The target is a MarR family transcriptional regulator from Saccharopolyspora.

Target sequence: MDDISPNVPQLLASAKRWFDDALHSSMRHSGEQPVTVAQAAVFASLDAAGTSVAELARRIGTTRQSVHQAVHGLIGMGLLEQVPDPTSARNRLVRVTEEGARVHHKALRTIEAIERELATRIGHDAVTALRAALDQPWDSPPLIR

Starting binder sequence: MENYLRQSIDVARRMYGKGNAEARDLIADLLEWAQEKLAEVPDTPENAETRRLLRELIEAAREYFRAN

Predicted structure:
């Protein structure tokens, strides 16, 4: 049997899925309604005072329709709300609610615990090195000839 | 991290004057977490804004408890 070792992009995709699955399962186990990957991206992209759907779409790199659907679901869960834009009476901003802040903080604490669990499995130095490598600026992608 | 810190500061300030148990528990959790993070994040130029925001969150949480 020939087993080709995965390349770095494949490893990153697998690692992302591992973390996403762990977070989803852990949040559900603790009684929280899970959010989709699209909904989590909205949380990560919000300004403190609120952010428009158009700006969220630009930051996330997706369509306004996709962001609108994610925001609508999160409003239905009571995690986000719409507020007036103080600079434009016709504009609406999306902002985290108190309940949304509670859930977001719990998710953050859960991710920290998942990272500690990984550290017990592969060693703290390995996790520290992984974080350091990913957190460095890599600059523009190269053109390979 | 910085966007999360700015959101958390805003939330803490919006909860000023709300003394219910759920509000107090959230602000207490944020305060404890921010204190832990400030002790963990190295005092380097690369972390200066993160550390500034952590101190601001701690102060916002303390202001909450002084009001309630």
């Amino acid at each position: 049997m020939d087993d080709i070792s995965p390349n770095v992009p494949q490893l990153l995709a697998s690692a992302k899925r591992w973390f996403d699955d762990a977070l989803h399962s852990s949040m559900r186990h603790s009684g929280e309604q899970p959010v989709t990957v699209a909904q989590a991206a909205v949380f990560a992209s919000l300004d403190a005072a609120g952010t428009s759907v158009a700006e969220l779409a630009r930051r996330i790199g997706t369509t306004r329709q996709s962001v609108h659907q994610a925001v609508h679901g999160l409003i239905g869960m009571g995690l986000l709300e719409q507020v007036p834009d103080p600079t434009s009476a016709r504009n609406r901003l999306v902002r985290v609610t108190e309940e949304g802040a509670r859930v977001h903080h719990k998710a953050l604490r859960t991710i920290e615990a998942i990272e500690r669990e990984l550290a017990t499995r592969i060693g703290h130095d390995a996790v520290t090195a992984l974080r350091a490598a990913l957190d460095q600026p890599w600059d523009s992608p190269p053109l390979i000839r | 991290m910085e966007n999360y810190l700015r959101q958390s500061i805003d939330v803490a300030r919006r909860m000023y004057g709300k003394g219910n148990a759920e509000a107090r528990d959230l602000i207490a959790d944020l305060l404890e977490w921010a204190q832990e993070k400030l002790a963990e994040v190295p005092d380097t130029p690369e972390n200066a804004e993160t550390r500034r925001l952590l101190r601001e969150l701690i102060e916002a949480a303390r202001e909450y408890f002084r009001a309630n």

All structures and binding outcomes described here are computational predictions, and none has been measured.

## Variant 1

R6Y+Q7R+R14L alters the binder's first helix. Arg6 grazes target Ala48, and Gln7 hydrogen-bonds to the backbone of target Leu46. Arg14 forms a salt bridge with target Glu81, lies against the like-charged Arg95 and hydrogen-bonds to the Val96 backbone.

Predicted affinity decreases sharply relative to the starting design. The new Arg7 hydrogen-bonds to target His104 and the Phe43 backbone, but Tyr6 and Leu14 find no steady partners. Losing the polar anchors of Arg14 is a plausible cause, although no substitution is tested alone.

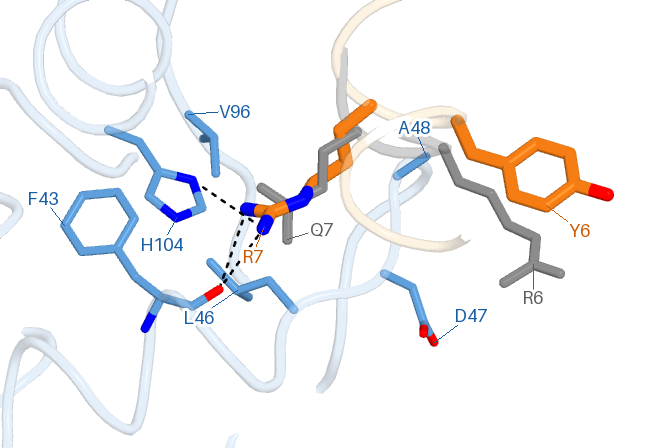
Q7R and R6Y are shown near target Phe43, Leu46, Ala48 and His104, with old side chains gray, new ones orange and target residues blue. Only one of the repeated predictions is pictured each time, with dashes for its possible hydrogen bonds; the discussion ignores those that don't recur across predictions.

## Variant 2

N3Y+D10I+M15N replaces binder Asn3, which brushes target Ala44 and Leu46, along with Asp10 and Met15, which rest on target Ala48 and Glu98 respectively.

The combination is computed to be strongly unfavorable, and the starting design stands. The binder can no longer be placed reliably on the target, so there are no contacts to explain the loss.

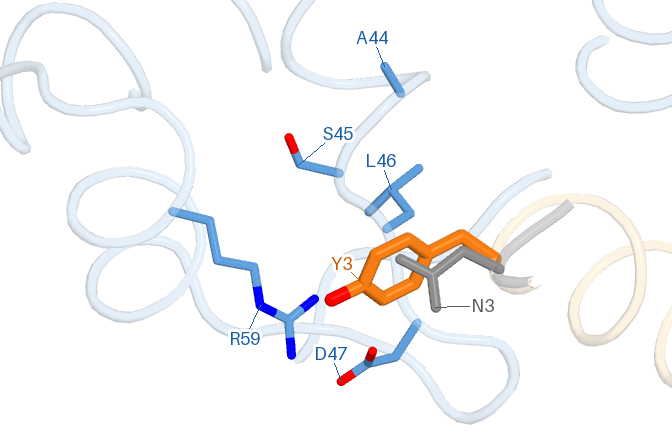
N3Y is shown with target Ala44, Ser45, Leu46, Asp47 and Arg59.

## Variant 3

N20T changes the loop between the binder's first two helices, where Asn20 has no steady contact with the target.

Predicted affinity increases, and N20T is carried forward. Thr20 only grazes target Glu98, but the backbone of binder Ala23 gains a hydrogen bond to that glutamate, while binder Lys18 stops packing against it. The threonine may act indirectly, shaping the loop so that the start of the second helix meets Glu98.

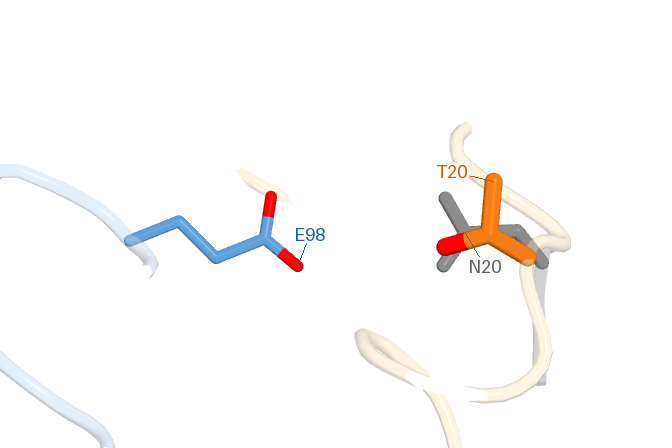
N20T is shown beside target Glu98.

## Variant 4

D29E lengthens an acidic side chain on the binder's second helix, where Asp29 lightly touches target His105 and Arg109.

Predicted affinity is essentially unchanged, and the substitution is not adopted here. Glu29 only skims His105, so the extra methylene group appears to add little.

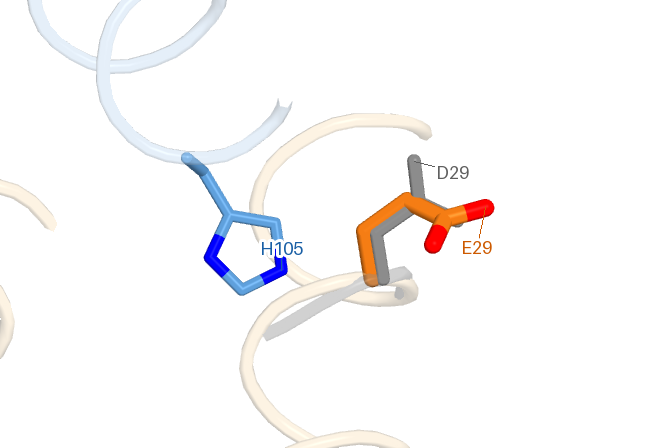
D29E is shown beside target His105.

## Variant 5

N3R+L26H+W33S spans two helices. In the best design so far, Asn3 hydrogen-bonds to the backbone of target Leu46, and Leu26 rests on target Ala101 and Arg102. Binder Trp33 covers target His105, Leu108 and Arg109 and hydrogen-bonds to Glu112.

A large decrease in predicted affinity follows, and the set is discarded. Arg3 pairs with target Asp47 but approaches the positive Arg59. His26 keeps the leucine's neighbors, Ser33 hydrogen-bonds to target His105 and Arg109, and binder Ala23 loses its bond to Glu98. A likely contributor is that serine cannot replace the broad packing surface of tryptophan.

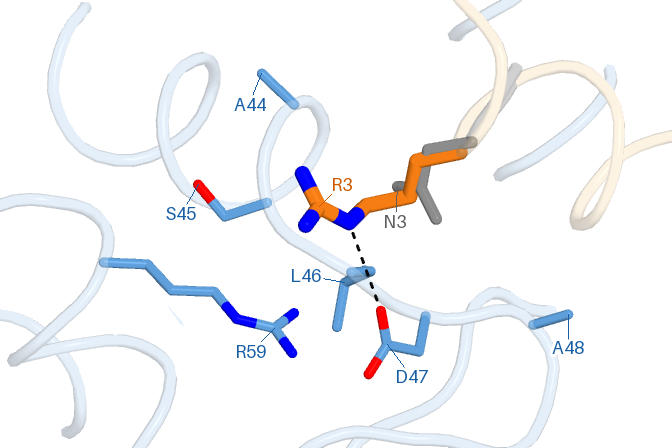
N3R appears with target Ser45, Leu46, Asp47 and Arg59.

## Variant 6

Q7L+D29E removes the hydrogen bond from binder Gln7 to the backbone of target Leu46 and again lengthens Asp29, which brushes target His105 and Arg109.

The pair is computed to be favorable, and both substitutions are kept. Leu7 packs against target Val96, and Glu29 now forms a salt bridge with Arg109. Because D29E alone makes little difference, the nonpolar contact of Leu7 is the likelier source of the gain, though the two may act together.

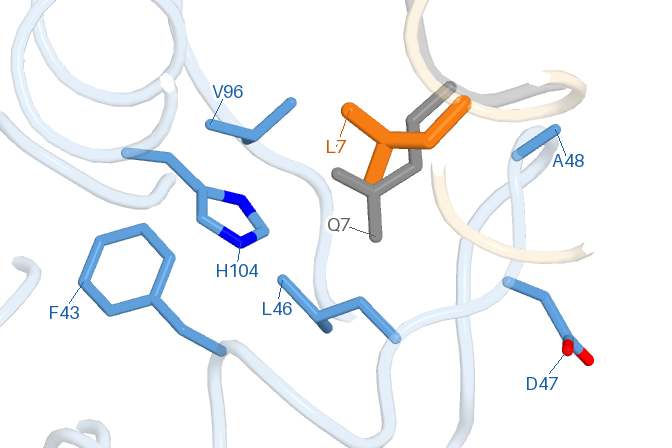
Q7L appears with target Phe43, Leu46, Val96 and His104.

## Variant 7

D10Y+V11L enlarges two neighbors on the binder's first helix: Asp10, which lies against target Ala48, and Val11, which lies against target Ala101.

Predicted affinity decreases, so neither is retained. Tyr10 reaches target Ala48 and Ala49, and Leu11 still meets Ala101. However, binder Leu7 shifts from Val96 to Ala48, and binder Arg14 loses its salt bridge with target Glu81. The added bulk may nudge the helix away from its existing partners.

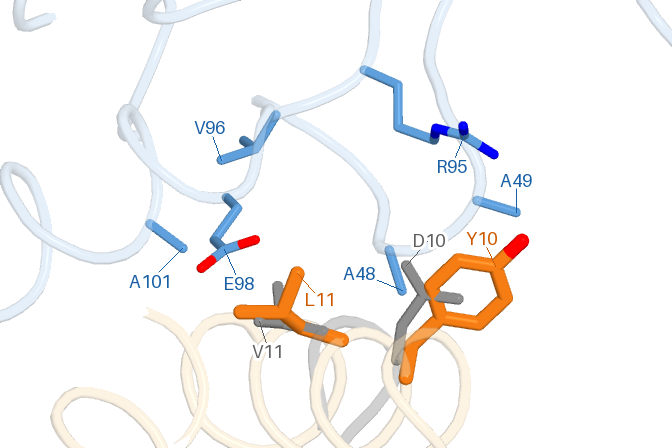
D10Y and V11L are drawn with target Ala48, Ala49, Val96 and Ala101.

## Variant 8

L26A shortens binder Leu26, which sits against target Ala101 and Arg102.

Predicted affinity decreases greatly, and leucine stays. Ala26 makes no lasting target contact, and the backbone bond from binder Ala23 to target Glu98 disappears. New packing by binder Tyr4, Lys18 and Glu29 does not compensate. This single substitution isolates the importance of Leu26, which probably fills space against the target helix and steadies the start of its own.

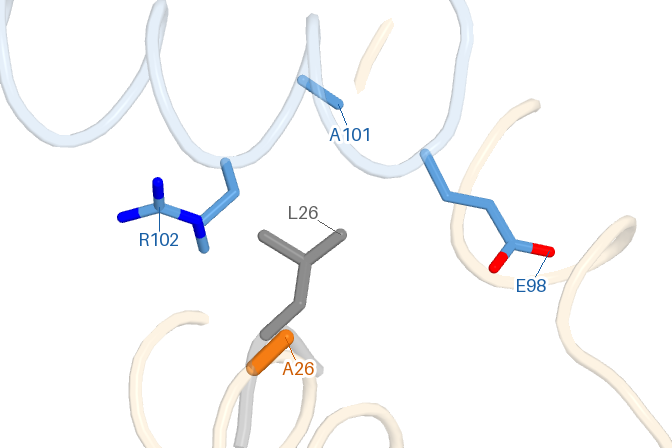
L26A is drawn with target Glu98, Ala101 and Arg102.

## Variant 9

M15L+E22P+L30Y changes binder Met15, which rests on target Glu98, binder Glu22, which grazes the same residue, and binder Leu30, which lies against target His105.

Predicted affinity increases, and all three enter the best design so far. Each new residue keeps its predecessor's partner, and binder Tyr4 gains packing against His105. The Tyr30 ring may suit the flat histidine, while Pro22 removes a negative charge near Glu98 and may stabilize the start of the helix. Their contributions cannot be separated.

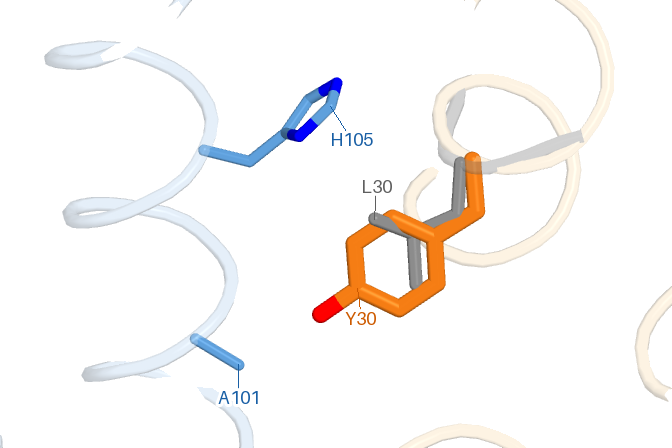
L30Y is shown with target Ala101 and His105.

## Variant 10

A23L+L26R replaces binder Ala23, whose backbone hydrogen-bonds to target Glu98, and Leu26, which contacts target Ala101.

The pair is computed to be highly unfavorable and is dropped. No dependable bound arrangement emerges, so contacts offer no explanation. One possibility is that two larger side chains, one of them charged, cannot fit where the helices approach closely.

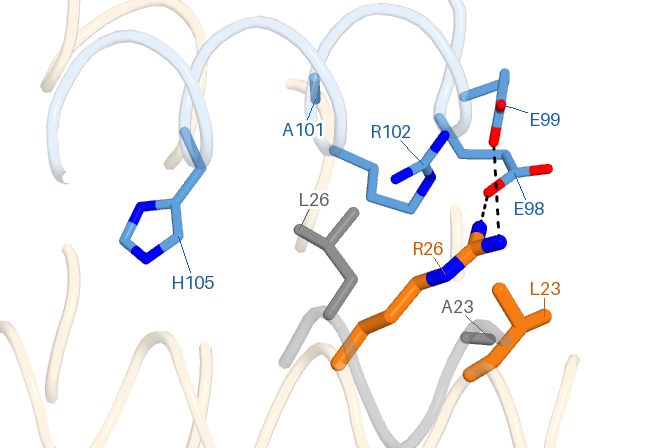
A23L and L26R appear with target Glu98, Ala101, Arg102 and His105.

## Variant 11

L7I exchanges binder Leu7, which packs against target Val96, for its β-branched isomer.

Predicted affinity stays about level, and Leu7 remains. Ile7 instead contacts target Leu46, Asp47 and Ala48, which suggests that an aliphatic side chain here can use either the target's strand or its neighboring loop to similar effect.

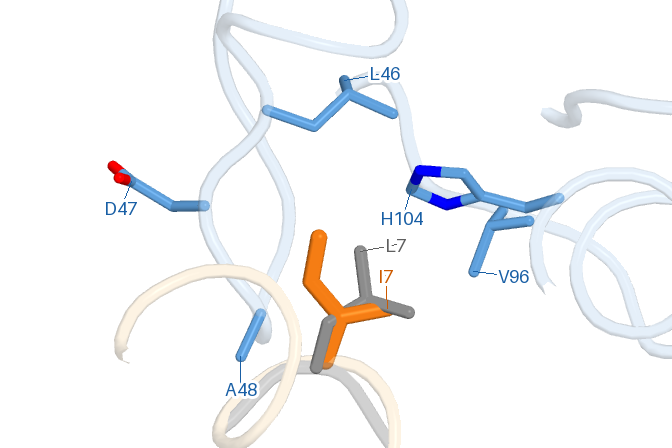
L7I is shown with target Leu46, Asp47, Ala48 and Val96.

## Variant 12

L15V shortens binder Leu15, which lies against target Glu98.

The change is computed to be roughly neutral and is not carried forward. Val15 keeps the contact with Glu98, so the exact size of this nonpolar side chain seems to matter little.

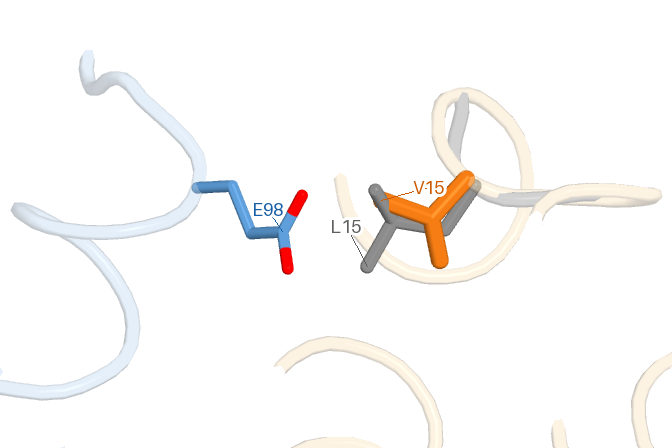
L15V is drawn beside target Glu98.

## Variant 13

N3T replaces binder Asn3, which hydrogen-bonds to the backbone of target Leu46.

There is no appreciable change in predicted affinity, and Asn3 is retained. Thr3 loses the bond and only brushes Leu46. A hydrogen bond at the edge of an interface may contribute little because water can readily take its place.

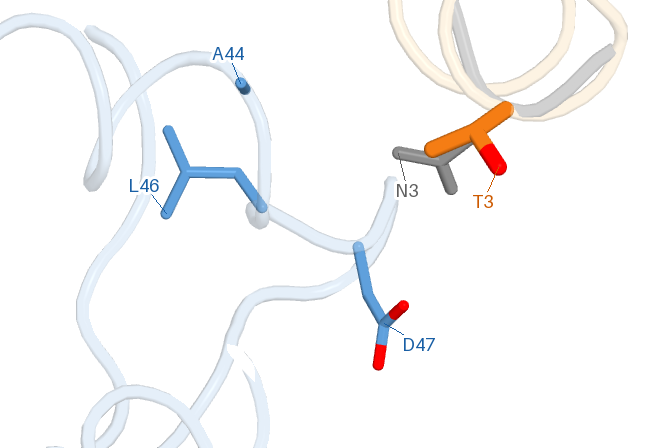
N3T appears with target Ala44, Leu46 and Asp47.

## Variant 14

R14S+Y30W+K37R alters three binder contacts: Arg14 with target Glu81, Arg95 and Val96; Tyr30 with target His105; and the salt bridge from Lys37 to target Glu112.

The set is computed to be unfavorable and is rejected. Ser14 has no steady partner. Trp30 touches target Ala101 as well as His105, and Arg37 keeps the bridge but lies near the like-charged target Arg109, with which binder Glu29 regains a salt bridge. As in variant 1, losing Arg14 is a likely cause, and repulsion at position 37 may add to it.

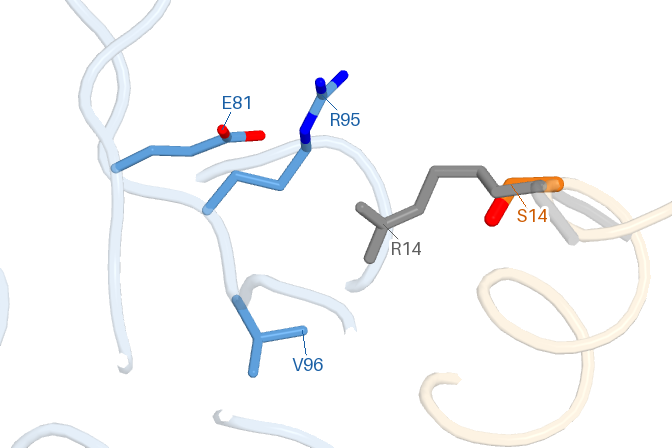
R14S is shown with target Glu81, Arg95 and Val96.

## Variant 15

D10I+T20N replaces binder Asp10, which rests on target Ala48, and returns Thr20, in light contact with target Glu98, to asparagine.

Predicted affinity decreases, leaving the best design so far unchanged. Both positions keep their contacts, but binder Lys18 loses its salt bridge with Glu98, and binder Leu7 gains a contact with Ala48. The result fits the loop-shaping role proposed for Thr20, although D10I may share responsibility.

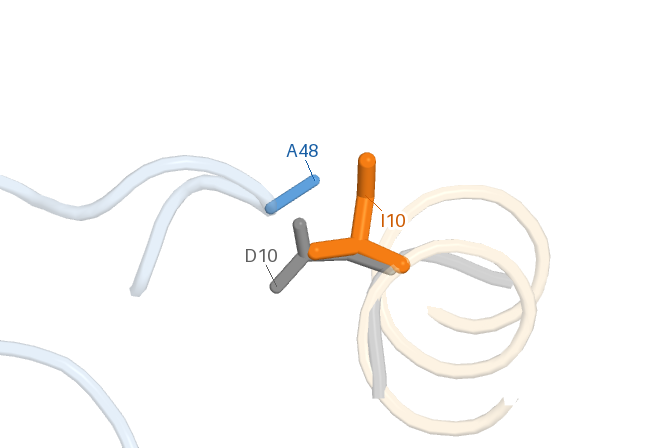
D10I is drawn beside target Ala48.

## Variant 16

T20I+K37Y removes the hydroxyl of binder Thr20, which skims target Glu98, and the charge of binder Lys37, which pairs with target Glu112.

Predicted affinity decreases steeply, and neither substitution is kept. Neither Ile20 nor Tyr37 holds a steady target contact. The lost salt bridge, an altered loop or both could account for the decrease.

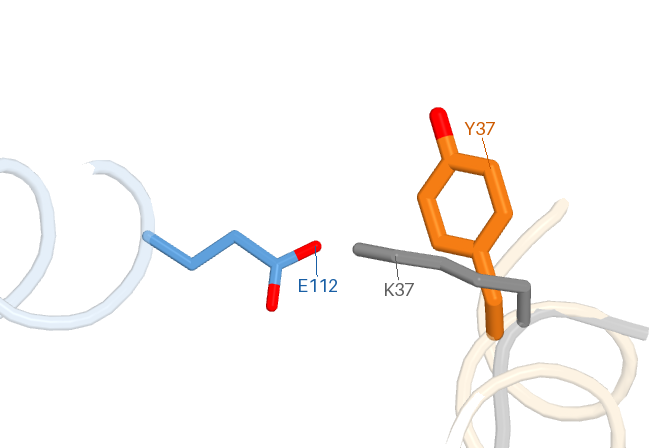
K37Y is shown beside target Glu112.

## The resulting design

The best design overall is variant 9, which carries Q7L+M15L+N20T+E22P+D29E+L30Y. Its predicted affinity is far higher than that of the starting design, and its interface is modelled with confidence.

Final binder sequence: MENYLRLSIDVARRLYGKGTAPARDLIAEYLEWAQEKLAEVPDTPENAETRRLLRELIEAAREYFRAN

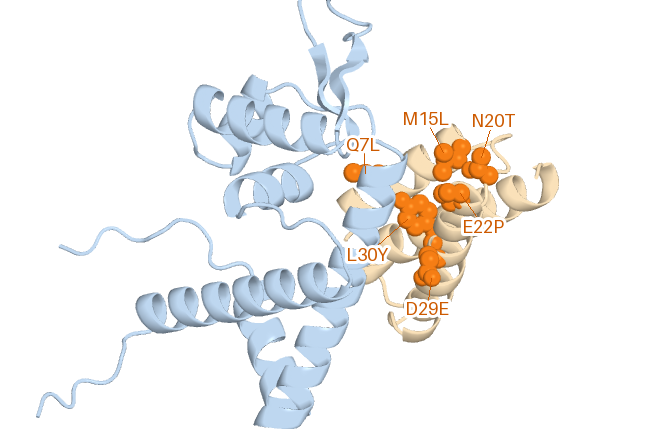
The whole final complex is shown with the target pale blue, the binder pale orange and the side chains that differ from the start as orange spheres.

The predictions favor a binder that covers the target helix from Ala101 to Arg109 with nonpolar and aromatic side chains. Binder Val11 and Leu26 meet target Ala101, while binder Tyr4, Tyr30 and Trp33 gather around target His105. The evidence is most direct for Leu26. Nearby, leucine and isoleucine serve about equally at binder position 7, as do leucine and valine at position 15.

Around this core, the favored design matches the target's glutamates: binder Arg14 pairs with Glu81, Lys18 with Glu98 and Lys37 with Glu112. Binder Glu36 pairs with target Arg109, and threonine at binder position 20 appears to help the Ala23 backbone reach Glu98.

The predictions argue against shrinking binder Leu26. On the less direct evidence of combined substitutions, they also disfavor removing Arg14 or Trp33, losing the positive charge at position 37, replacing Thr20, putting a polar or charged residue at position 26, and adding bulk at positions 10, 11 or 23.